# Mutating a minibinder against a Pseudomonas AraC family transcriptional regulator

Target, an AraC family transcriptional regulator from Pseudomonas: MAHASLIAVSTPVTPTAKTTGGLSPWREKLVKKMILDGLSETLEITRLAEACALSRSHFSRAFKRSTGQSPQAWIRAQRIARAKHLMQSTDLTLTQISLECGFCDQAHFCHLFTHSAGISPFAWRSRVQRAQPYALGAG

Starting binder: SEREYLLRVLREFLEALENYDAEEARRRMERYLRAFRRRLARGRPSRLEEIVEQILEGAIEYVDEYKEEMKRFLRIFIRRLE

Here is the predicted structure of the unmutated complex.
Amino acid sequence: MAHASLIAVSTPVTPTAKTTGGLSPWREKLVKKMILDGLSETLEITRLAEACALSRSHFSRAFKRSTGQSPQAWIRAQRIARAKHLMQSTDLTLTQISLECGFCDQAHFCHLFTHSAGISPFAWRSRVQRAQPYALGAG
Amino acid sequence: SEREYLLRVLREFLEALENYDAEEARRRMERYLRAFRRRLARGRPSRLEEIVEQILEGAIEYVDEYKEEMKRFLRIFIRRLE
């Protein structure tokens, strides 16, 4: 089974090396790697900040300046993207997917997913499976 | 102590970045990371040891693109541990 690959939202940005207040390019790569590698686990913002040699408040401001999102919002977006991938590529239950993506329980997952996607995870998955006729071995 | 050991590993990484091109630096850093991981496997790593491991792994992965910035970052991180 291939690991879920997350596609970050692509924005046309041409930053100069003199971006004030943001994360340096190395720090941004490091912290994004830490987040993506640890999505299924508890991710502490303080630990990410420590890895960047920054205070939590400084890290949060710099991360938002570099990415356009708070660390919490960015993590949430990556977890939702991974959940969508798992719904399309596996037969895991929604409960299993919520835990695999690092949500504390299915209710919290469903709430955040619905806020992000506009429909429940169940409805979303049903729609995707209907559009892909071999999702359940129909091939 | 733990702090002295962590400083030694971080300084070895910095020296590799300072004295060798990216290919040779990567080989040396990979060897140092393997040794560091063997030490961590003897017990339960502390929070700081885990953070350092993640920094070292990231340095290896991105050495081709960010070598000069990594050197600057490592100097800052080392100073905070001293």

Every structure and binding outcome below was predicted from a model of the complex, not measured.

## Design 1: positions 58 and 70

Changing the binder's glycine 58 to isoleucine and methionine 70 to isoleucine caused a large predicted loss of binding against the baseline, the best design so far. Both positions lay on the binder's third helix, facing the target's Trp26. Gly58 had only grazed the target, whereas Ile58 pressed against its Trp26 and Lys29, while position 70 kept its Trp26 contact. The binder shifted, and its Arg47 lost salt bridges to the target's Glu44 and Glu50. Crowding at position 58 was a plausible cause, although it was not tested alone.

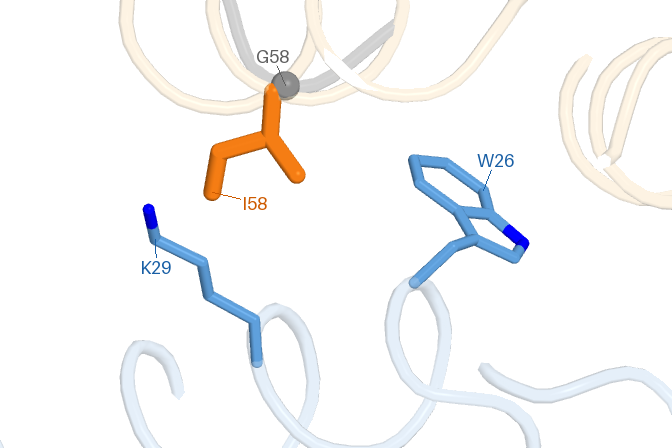
Glycine 58 to isoleucine beside the target's Trp26 and Lys29, with the old binder laid onto the new pose, the old residue gray, the new one orange and the target blue. In every panel, a dashed line is a polar contact in that particular model; the description keeps to bonds found in a majority of the models.

## Design 2: positions 66 and 69

With tyrosine 66 changed to valine and glutamate 69 to tryptophan, the binder was predicted to fall far below the baseline. Tyr66 had covered the target's Pro25, Trp26 and Lys29, and Glu69 had hydrogen-bonded to its Ser24 and the backbone of Trp26. A carboxylate suits the start of a helix, where backbone NH groups lack partners. Tryptophan could not accept such bonds and valine offered less reach, which may explain why the binder could not be placed reliably.

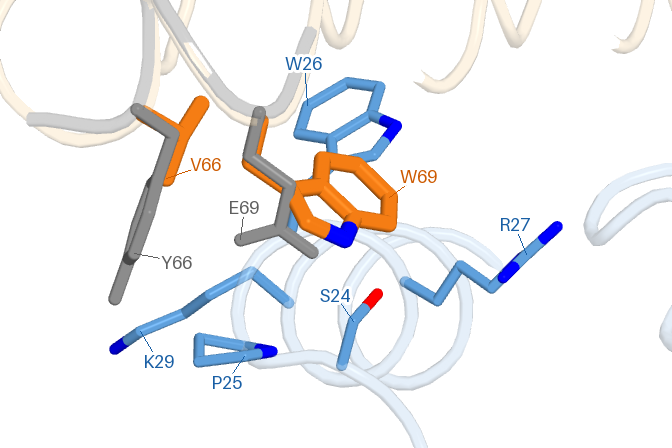
Tyrosine 66 to valine and glutamate 69 to tryptophan, laid onto the earlier pose near the target's Ser24, Pro25, Trp26 and Lys29.

## Design 3: positions 69 and 77

The variant combining glutamate 69 to phenylalanine with phenylalanine 77 to leucine behaved as a severely compromised binder in the model. No dependable complex emerged. Phe77 had only brushed the target's Glu50, Ala51 and Ala53, so suspicion fell mainly on the removal of Glu69 and its hydrogen bonds, as in design 2.

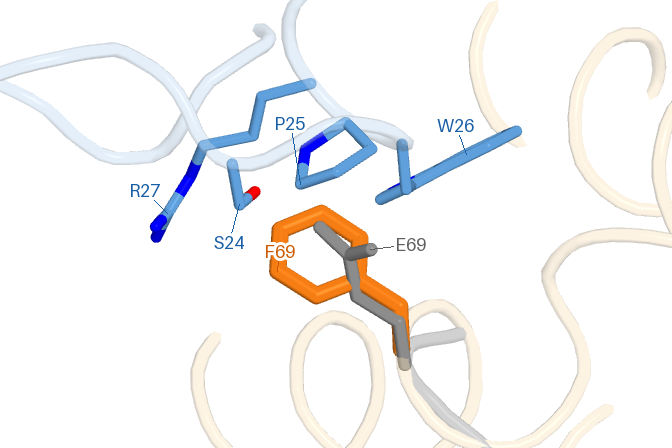
Glutamate 69 to phenylalanine, laid onto the earlier pose near the target's Ser24, Pro25, Trp26 and Arg27.

## Design 4: positions 59 and 66

In predicted binding, alanine 59 to leucine with tyrosine 66 to glutamate made the binder inferior to the baseline. Leu59 rested against the target's Trp26, which alanine had scarcely reached. Glu66 still met the target's Pro25 and Trp26 but, despite its complementary charge, lost Lys29. The binder's Glu69 gained a salt bridge to the target's Arg27, while the binder's Arg47 and Glu50 lost theirs. The gains apparently did not cover the losses.

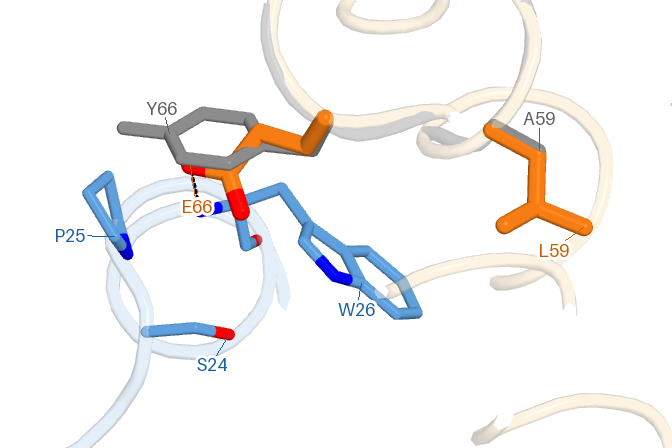
Alanine 59 to leucine and tyrosine 66 to glutamate near the target's Ser24, Pro25 and Trp26, with the old binder laid onto the new pose.

## Design 5: positions 70 and 76

Methionine 70 to lysine together with isoleucine 76 to tryptophan probably impaired binding severely, since the prediction left the binder's position unresolved. Lysine put a charge where methionine had lain against the target's Trp26. Tryptophan added bulk where Ile76 had skimmed the target's Arg27 and Ala53. Either could have been responsible.

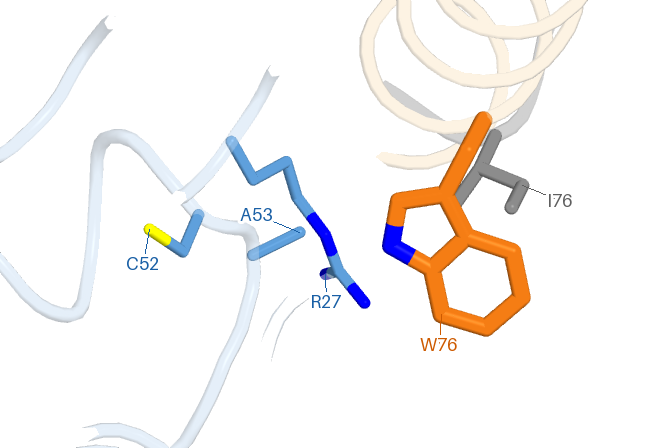
Isoleucine 76 to tryptophan beside the target's Arg27, Cys52 and Ala53.

## Design 6: positions 49 and 70

Changing glutamate 49 to glycine and methionine 70 to isoleucine brought a predicted improvement in binding, and this design became the baseline. Position 49 had no lasting target contact in either form. Ile70 kept the hydrophobic contact with the target's Trp26, while the binder's Glu57 stopped resting against the target's Lys33. These contacts did not explain the gain, and neither mutation could be credited alone. Ile70 was evidently tolerated, however, which pointed back to Ile58 as the difficulty in design 1.

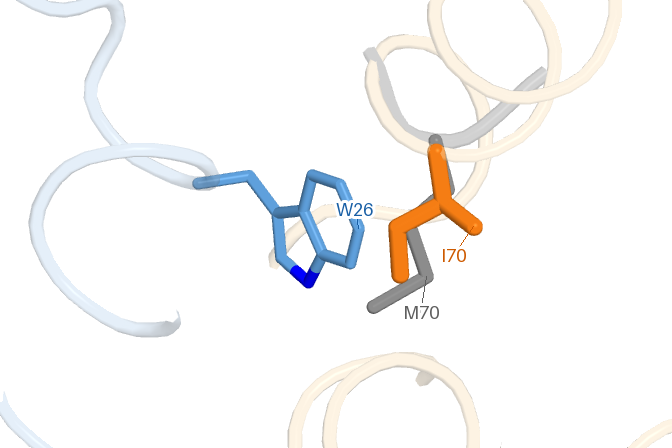
Methionine 70 to isoleucine beside the target's Trp26.

## Design 7: positions 73 and 76

With phenylalanine 73 changed to threonine and isoleucine 76 to leucine, the binder was expected to underperform the baseline by a wide margin. Its placement became uncertain. Phe73 had spanned the target's Trp26, Arg27 and Cys52, a surface that a small, polar threonine could hardly cover. This seemed a likelier cause than the conservative exchange at the peripheral position 76.

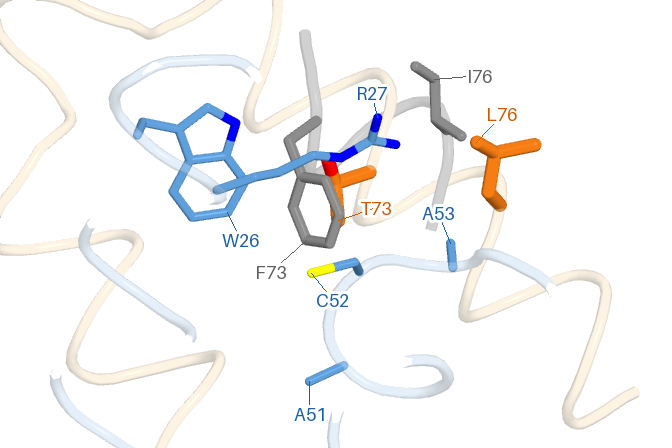
Phenylalanine 73 to threonine and isoleucine 76 to leucine near the target's Trp26, Arg27, Cys52 and Ala53.

## Design 8: position 55

The isoleucine 55 to methionine variant was modelled as a much poorer binder than the baseline. Ile55 had lightly touched the target's Trp26, Leu30 and Ala51, and the longer methionine settled against Leu30. Nearby, the binder's Arg47 lost its bonds to the target's Thr46 and Glu50, and the binder's Glu50 lost its salt bridge to the target's Arg47. A closer local contact may thus have disturbed the fit farther along the helix.

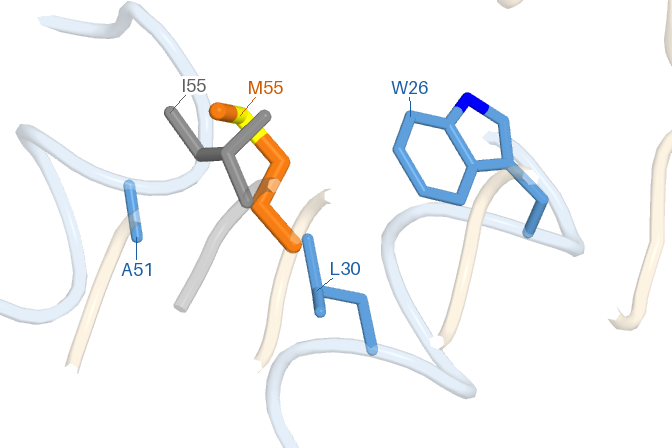
Isoleucine 55 to methionine beside the target's Trp26, Leu30 and Ala51.

## Design 9: position 55

For binding the target, isoleucine 55 to glutamate left the design far inferior to the baseline in the prediction. No credible binding arrangement was found. A carboxylate facing the target's Trp26, Leu30 and Ala51 would have shed water without gaining a charged partner. Together with design 8, this suggested that the site needed both the nonpolar character and the compact shape of isoleucine.

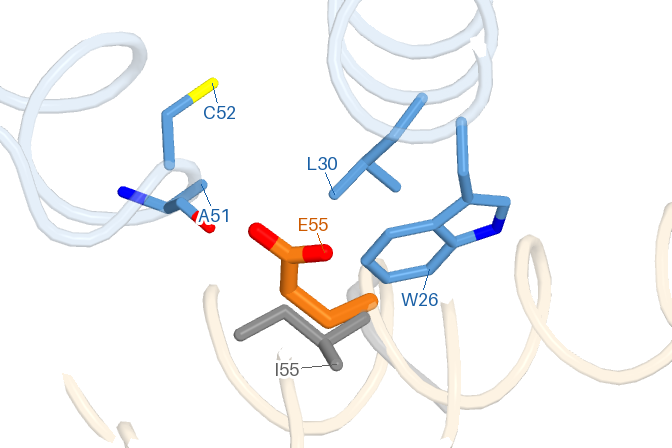
Isoleucine 55 to glutamate, laid onto the earlier pose near the target's Trp26, Leu30, Ala51 and Cys52.

## Design 10: positions 73 and 80

Phenylalanine 73 to tyrosine paired with arginine 80 to glutamate was predicted to impair binding. Tyr73 kept the ring's contacts with the target's Trp26, Arg27 and Cys52 and added a hydrogen bond to the Ala51 backbone. Arg80 had leaned on the target's Ala53 and hydrogen-bonded to its backbone, whereas Glu80 held no steady contact. The pair did not reveal which mutation was at fault.

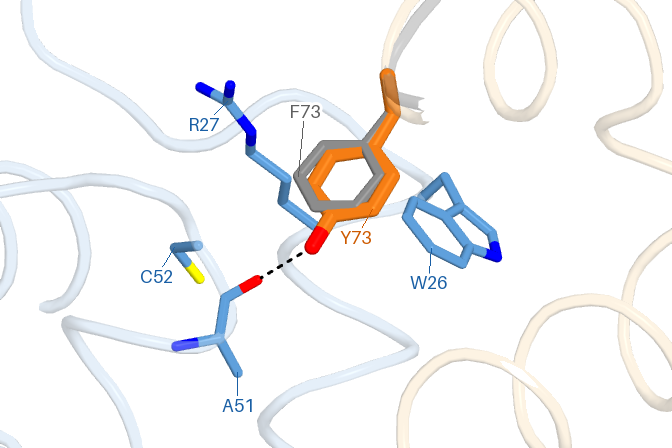
Phenylalanine 73 to tyrosine near the target's Trp26, Arg27, Ala51 and Cys52, with the old binder laid onto the new pose.

## Design 11: position 73

Changing phenylalanine 73 to tyrosine alone produced a large computed loss of binding. Tyr73 again hydrogen-bonded to the target's Ala51 backbone, but now lay against Ala51 instead of Arg27, and the binder's Arg47 no longer rested on the target's Arg47. The hydroxyl may have cost more in fit and lost hydration than its bond repaid. The contacts did not explain why adding Glu80 in design 10 had softened the loss.

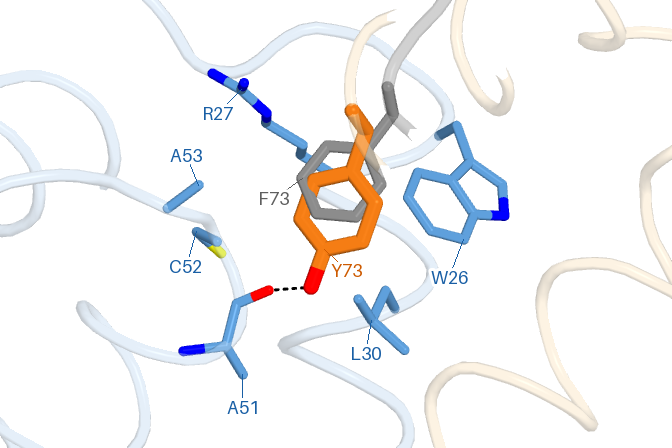
Phenylalanine 73 to tyrosine among the target's Trp26, Arg27, Ala51 and Cys52.

## Design 12: positions 66 and 73

With tyrosine 66 changed to glutamate and phenylalanine 73 to tyrosine, the binder's predicted performance dropped far below the baseline. The model could not settle on a complex. The mutations removed the ring covering the target's Pro25 and Trp26 and made another Trp26 partner more polar. Tyr73 had already been costly alone, so the share due to Glu66 remained unknown.

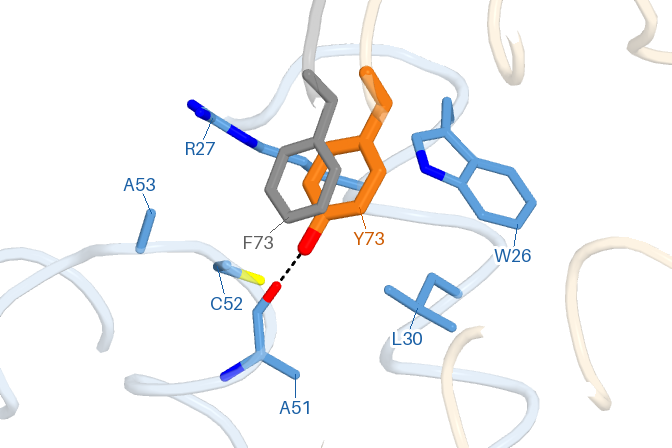
Phenylalanine 73 to tyrosine near the target's Trp26, Arg27, Leu30 and Cys52.

## Design 13: positions 48 and 51

The variant with leucine 48 changed to arginine and isoleucine 51 to proline behaved as a greatly weakened binder in the prediction. Leu48 had grazed the target's Glu50, but Arg48 found no stable partner. Ile51 had nestled against the target's Arg47, Glu50 and Ala51, whereas proline only just reached Ala51. The binder's Arg47 also lost its hydrogen bond to the target's Thr46. Proline lacks a backbone NH and may have distorted this end of the helix as well as reducing contact.

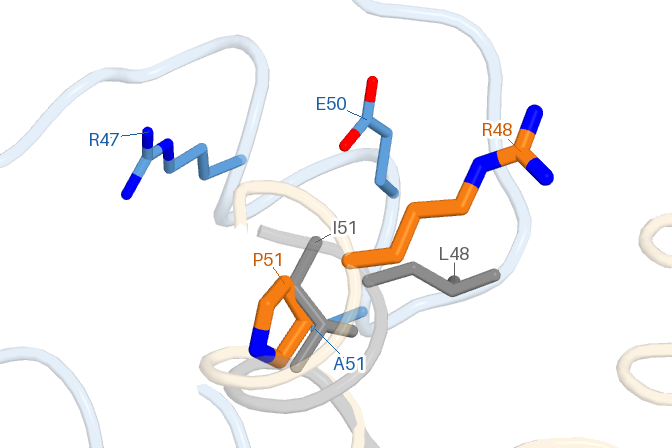
Leucine 48 to arginine and isoleucine 51 to proline near the target's Arg47, Glu50 and Ala51.

## Design 14: position 62

In modelled binding, tyrosine 62 to isoleucine made the design far inferior to the baseline. Tyr62 had lain across the target's Trp26 and Lys29, and without it the binder had no well-defined position. Isoleucine was hydrophobic but shorter and branched near the backbone, so it probably could not cover the same surface.

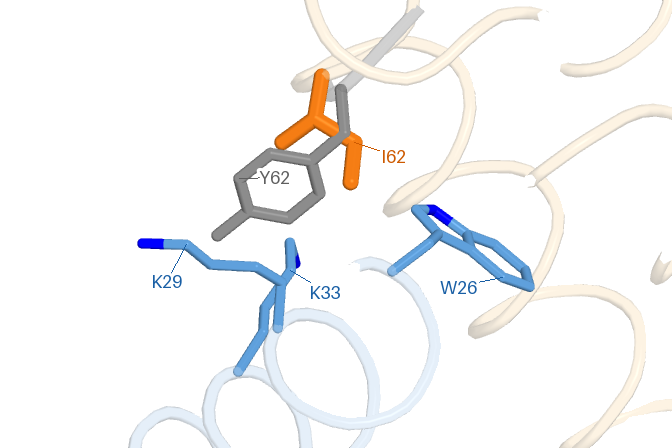
Tyrosine 62 to isoleucine, laid onto the earlier pose near the target's Trp26, Lys29 and Lys33.

## Design 15: position 62

Tyrosine 62 to arginine was predicted to improve binding, and it joined Gly49 and Ile70 in the new baseline. Arg62 kept the contacts with the target's Trp26 and Lys29, despite sharing the lysine's positive charge. The binder's Glu69 gained a hydrogen bond to the target's Arg27 backbone, and its Glu57 no longer sat close to the like-charged Asp37 of the target. Arginine's long chain and flat, charged tip suit a tryptophan ring, and may have seated the helix better.

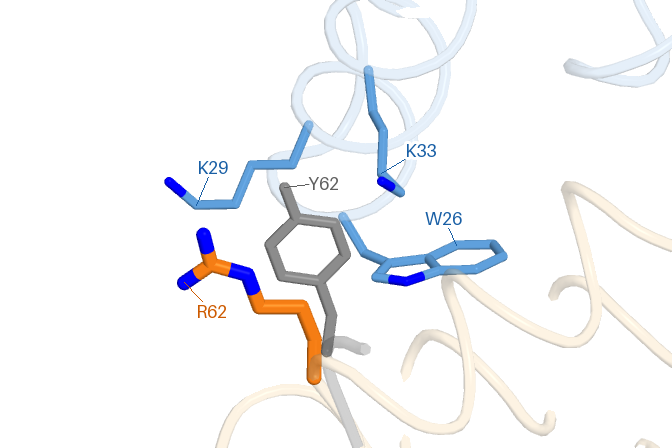
Tyrosine 62 to arginine beside the target's Trp26, Lys29 and Lys33.

## Design 16: position 73

Changing phenylalanine 73 to alanine resulted in a predicted loss of binding. Phe73 had reached the target's Trp26, Arg27, Cys52 and Ala53, and alanine retained only Trp26. With the threonine and tyrosine designs, this suggested a site suited to a large ring without a polar tip.

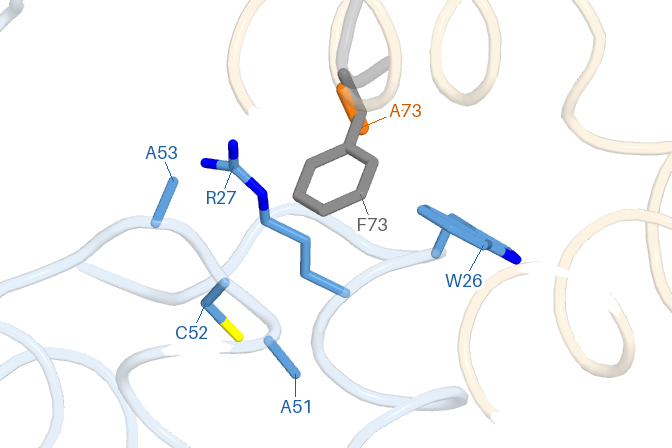
Phenylalanine 73 to alanine near the target's Trp26, Arg27, Cys52 and Ala53.

## Design 17: positions 54 and 73

With glutamine 54 changed to lysine and phenylalanine 73 to alanine, the binder was computed to underperform the baseline. Lys54 still lay against the target's Met34 but lost glutamine's hydrogen bond to the target's Arg47, which a lysine side chain could not accept. Ala73 again met only Trp26. The outcome resembled that of Ala73 alone, so lysine offered no evident rescue.

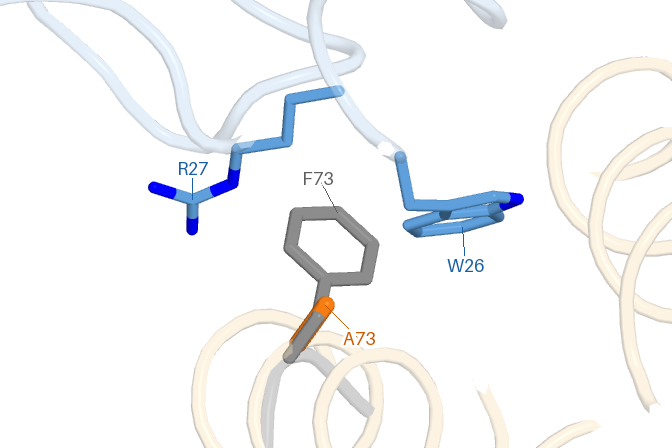
Phenylalanine 73 to alanine near the target's Trp26 and Arg27, with the old binder laid onto the new pose.

## Design 18: position 62

The arginine 62 to histidine variant emerged from modelling as a weaker binder than the baseline. His62 touched the target's Trp26 and Lys29 without the like-charge pairing. However, the binder's Glu69 lost its close packing with the target's Ser24 and its hydrogen bond to the Arg27 backbone. That bond had arrived with Arg62 and left with it, suggesting that position 62 influenced how Glu69 was seated.

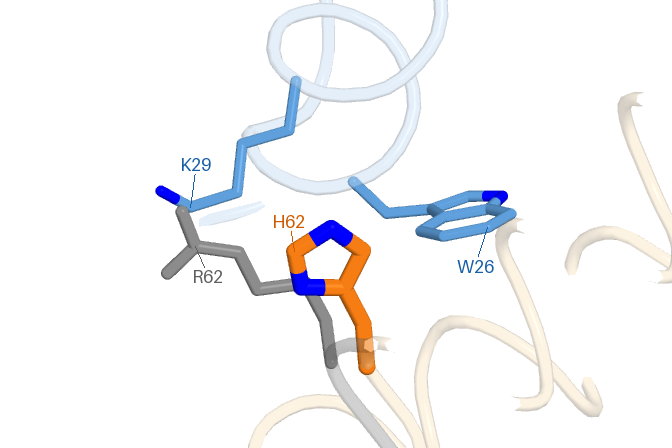
Arginine 62 to histidine beside the target's Trp26 and Lys29.

## Design 19: positions 58 and 59

In predicted binding, glycine 58 to valine with alanine 59 to leucine left the design far behind the baseline. The backbone of Gly58 had hydrogen-bonded to the target's Trp26. Val58 instead pressed on the target's Trp26 and Leu30, and Leu59 also met Trp26. The binder shifted, gaining salt bridges to the target's Lys29 and Arg27 but losing the one to Glu44 and the packing around the target's Arg47. As in design 1, added bulk seemed to displace the helix.

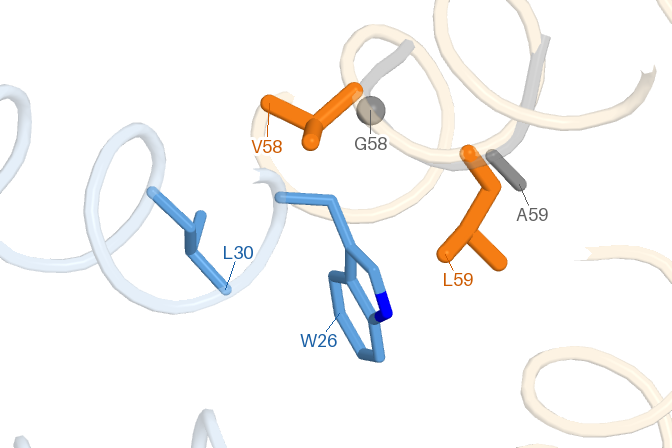
Glycine 58 to valine and alanine 59 to leucine near the target's Trp26 and Leu30, with the old binder laid onto the new pose.

## What the target wanted from a binder

Design 15 was the best overall, with a confidently modelled interface and better predicted binding than the starting binder. It carried glutamate 49 to glycine, tyrosine 62 to arginine and methionine 70 to isoleucine.

Final binder: SEREYLLRVLREFLEALENYDAEEARRRMERYLRAFRRRLARGRPSRLGEIVEQILEGAIERVDEYKEEIKRFLRIFIRRLE

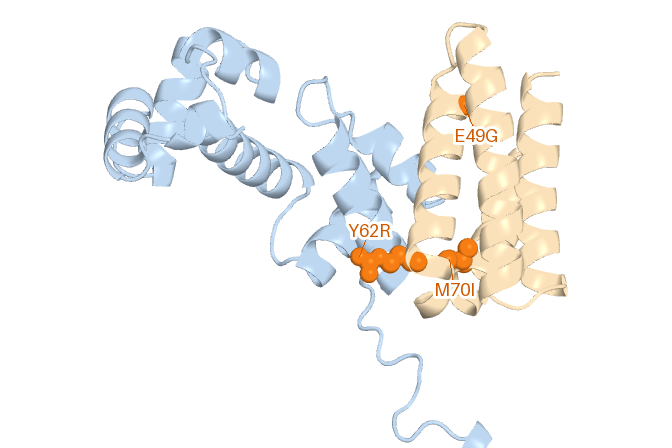
The final complex, with the target pale blue, the binder pale orange and the side chains that differ from the start as orange spheres.

The predictions favored a helix fitted closely around the target's Trp26. On the binder, this meant glycine at 58 to allow close approach, long arginine at 62, tyrosine at 66, hydrophobic isoleucine at 70 and phenylalanine at 73. Glutamate at 69 supplied hydrogen bonds to the target's Ser24 and the backbone of Trp26 and Arg27. The cases for positions 58, 66, 69 and 70 rested on paired mutations and were less certain.

Toward the start of the helix, the favored designs kept isoleucines at 51 and 55 near the target's Ala51, and Gln54 against its Met34. The binder's Arg47 formed salt bridges with the target's Glu44 and Glu50, and the binder's Glu50 with the target's Arg47.

The predictions disfavored added bulk at 58 and 59, methionine or a negative charge at 55, shorter side chains at 62, aromatics at 69, and a small or hydroxyl-bearing residue at 73. Designs with proline at 51 or lysine at 70 also fared poorly. New contacts tended not to pay when they came at the expense of the fit elsewhere along the helix.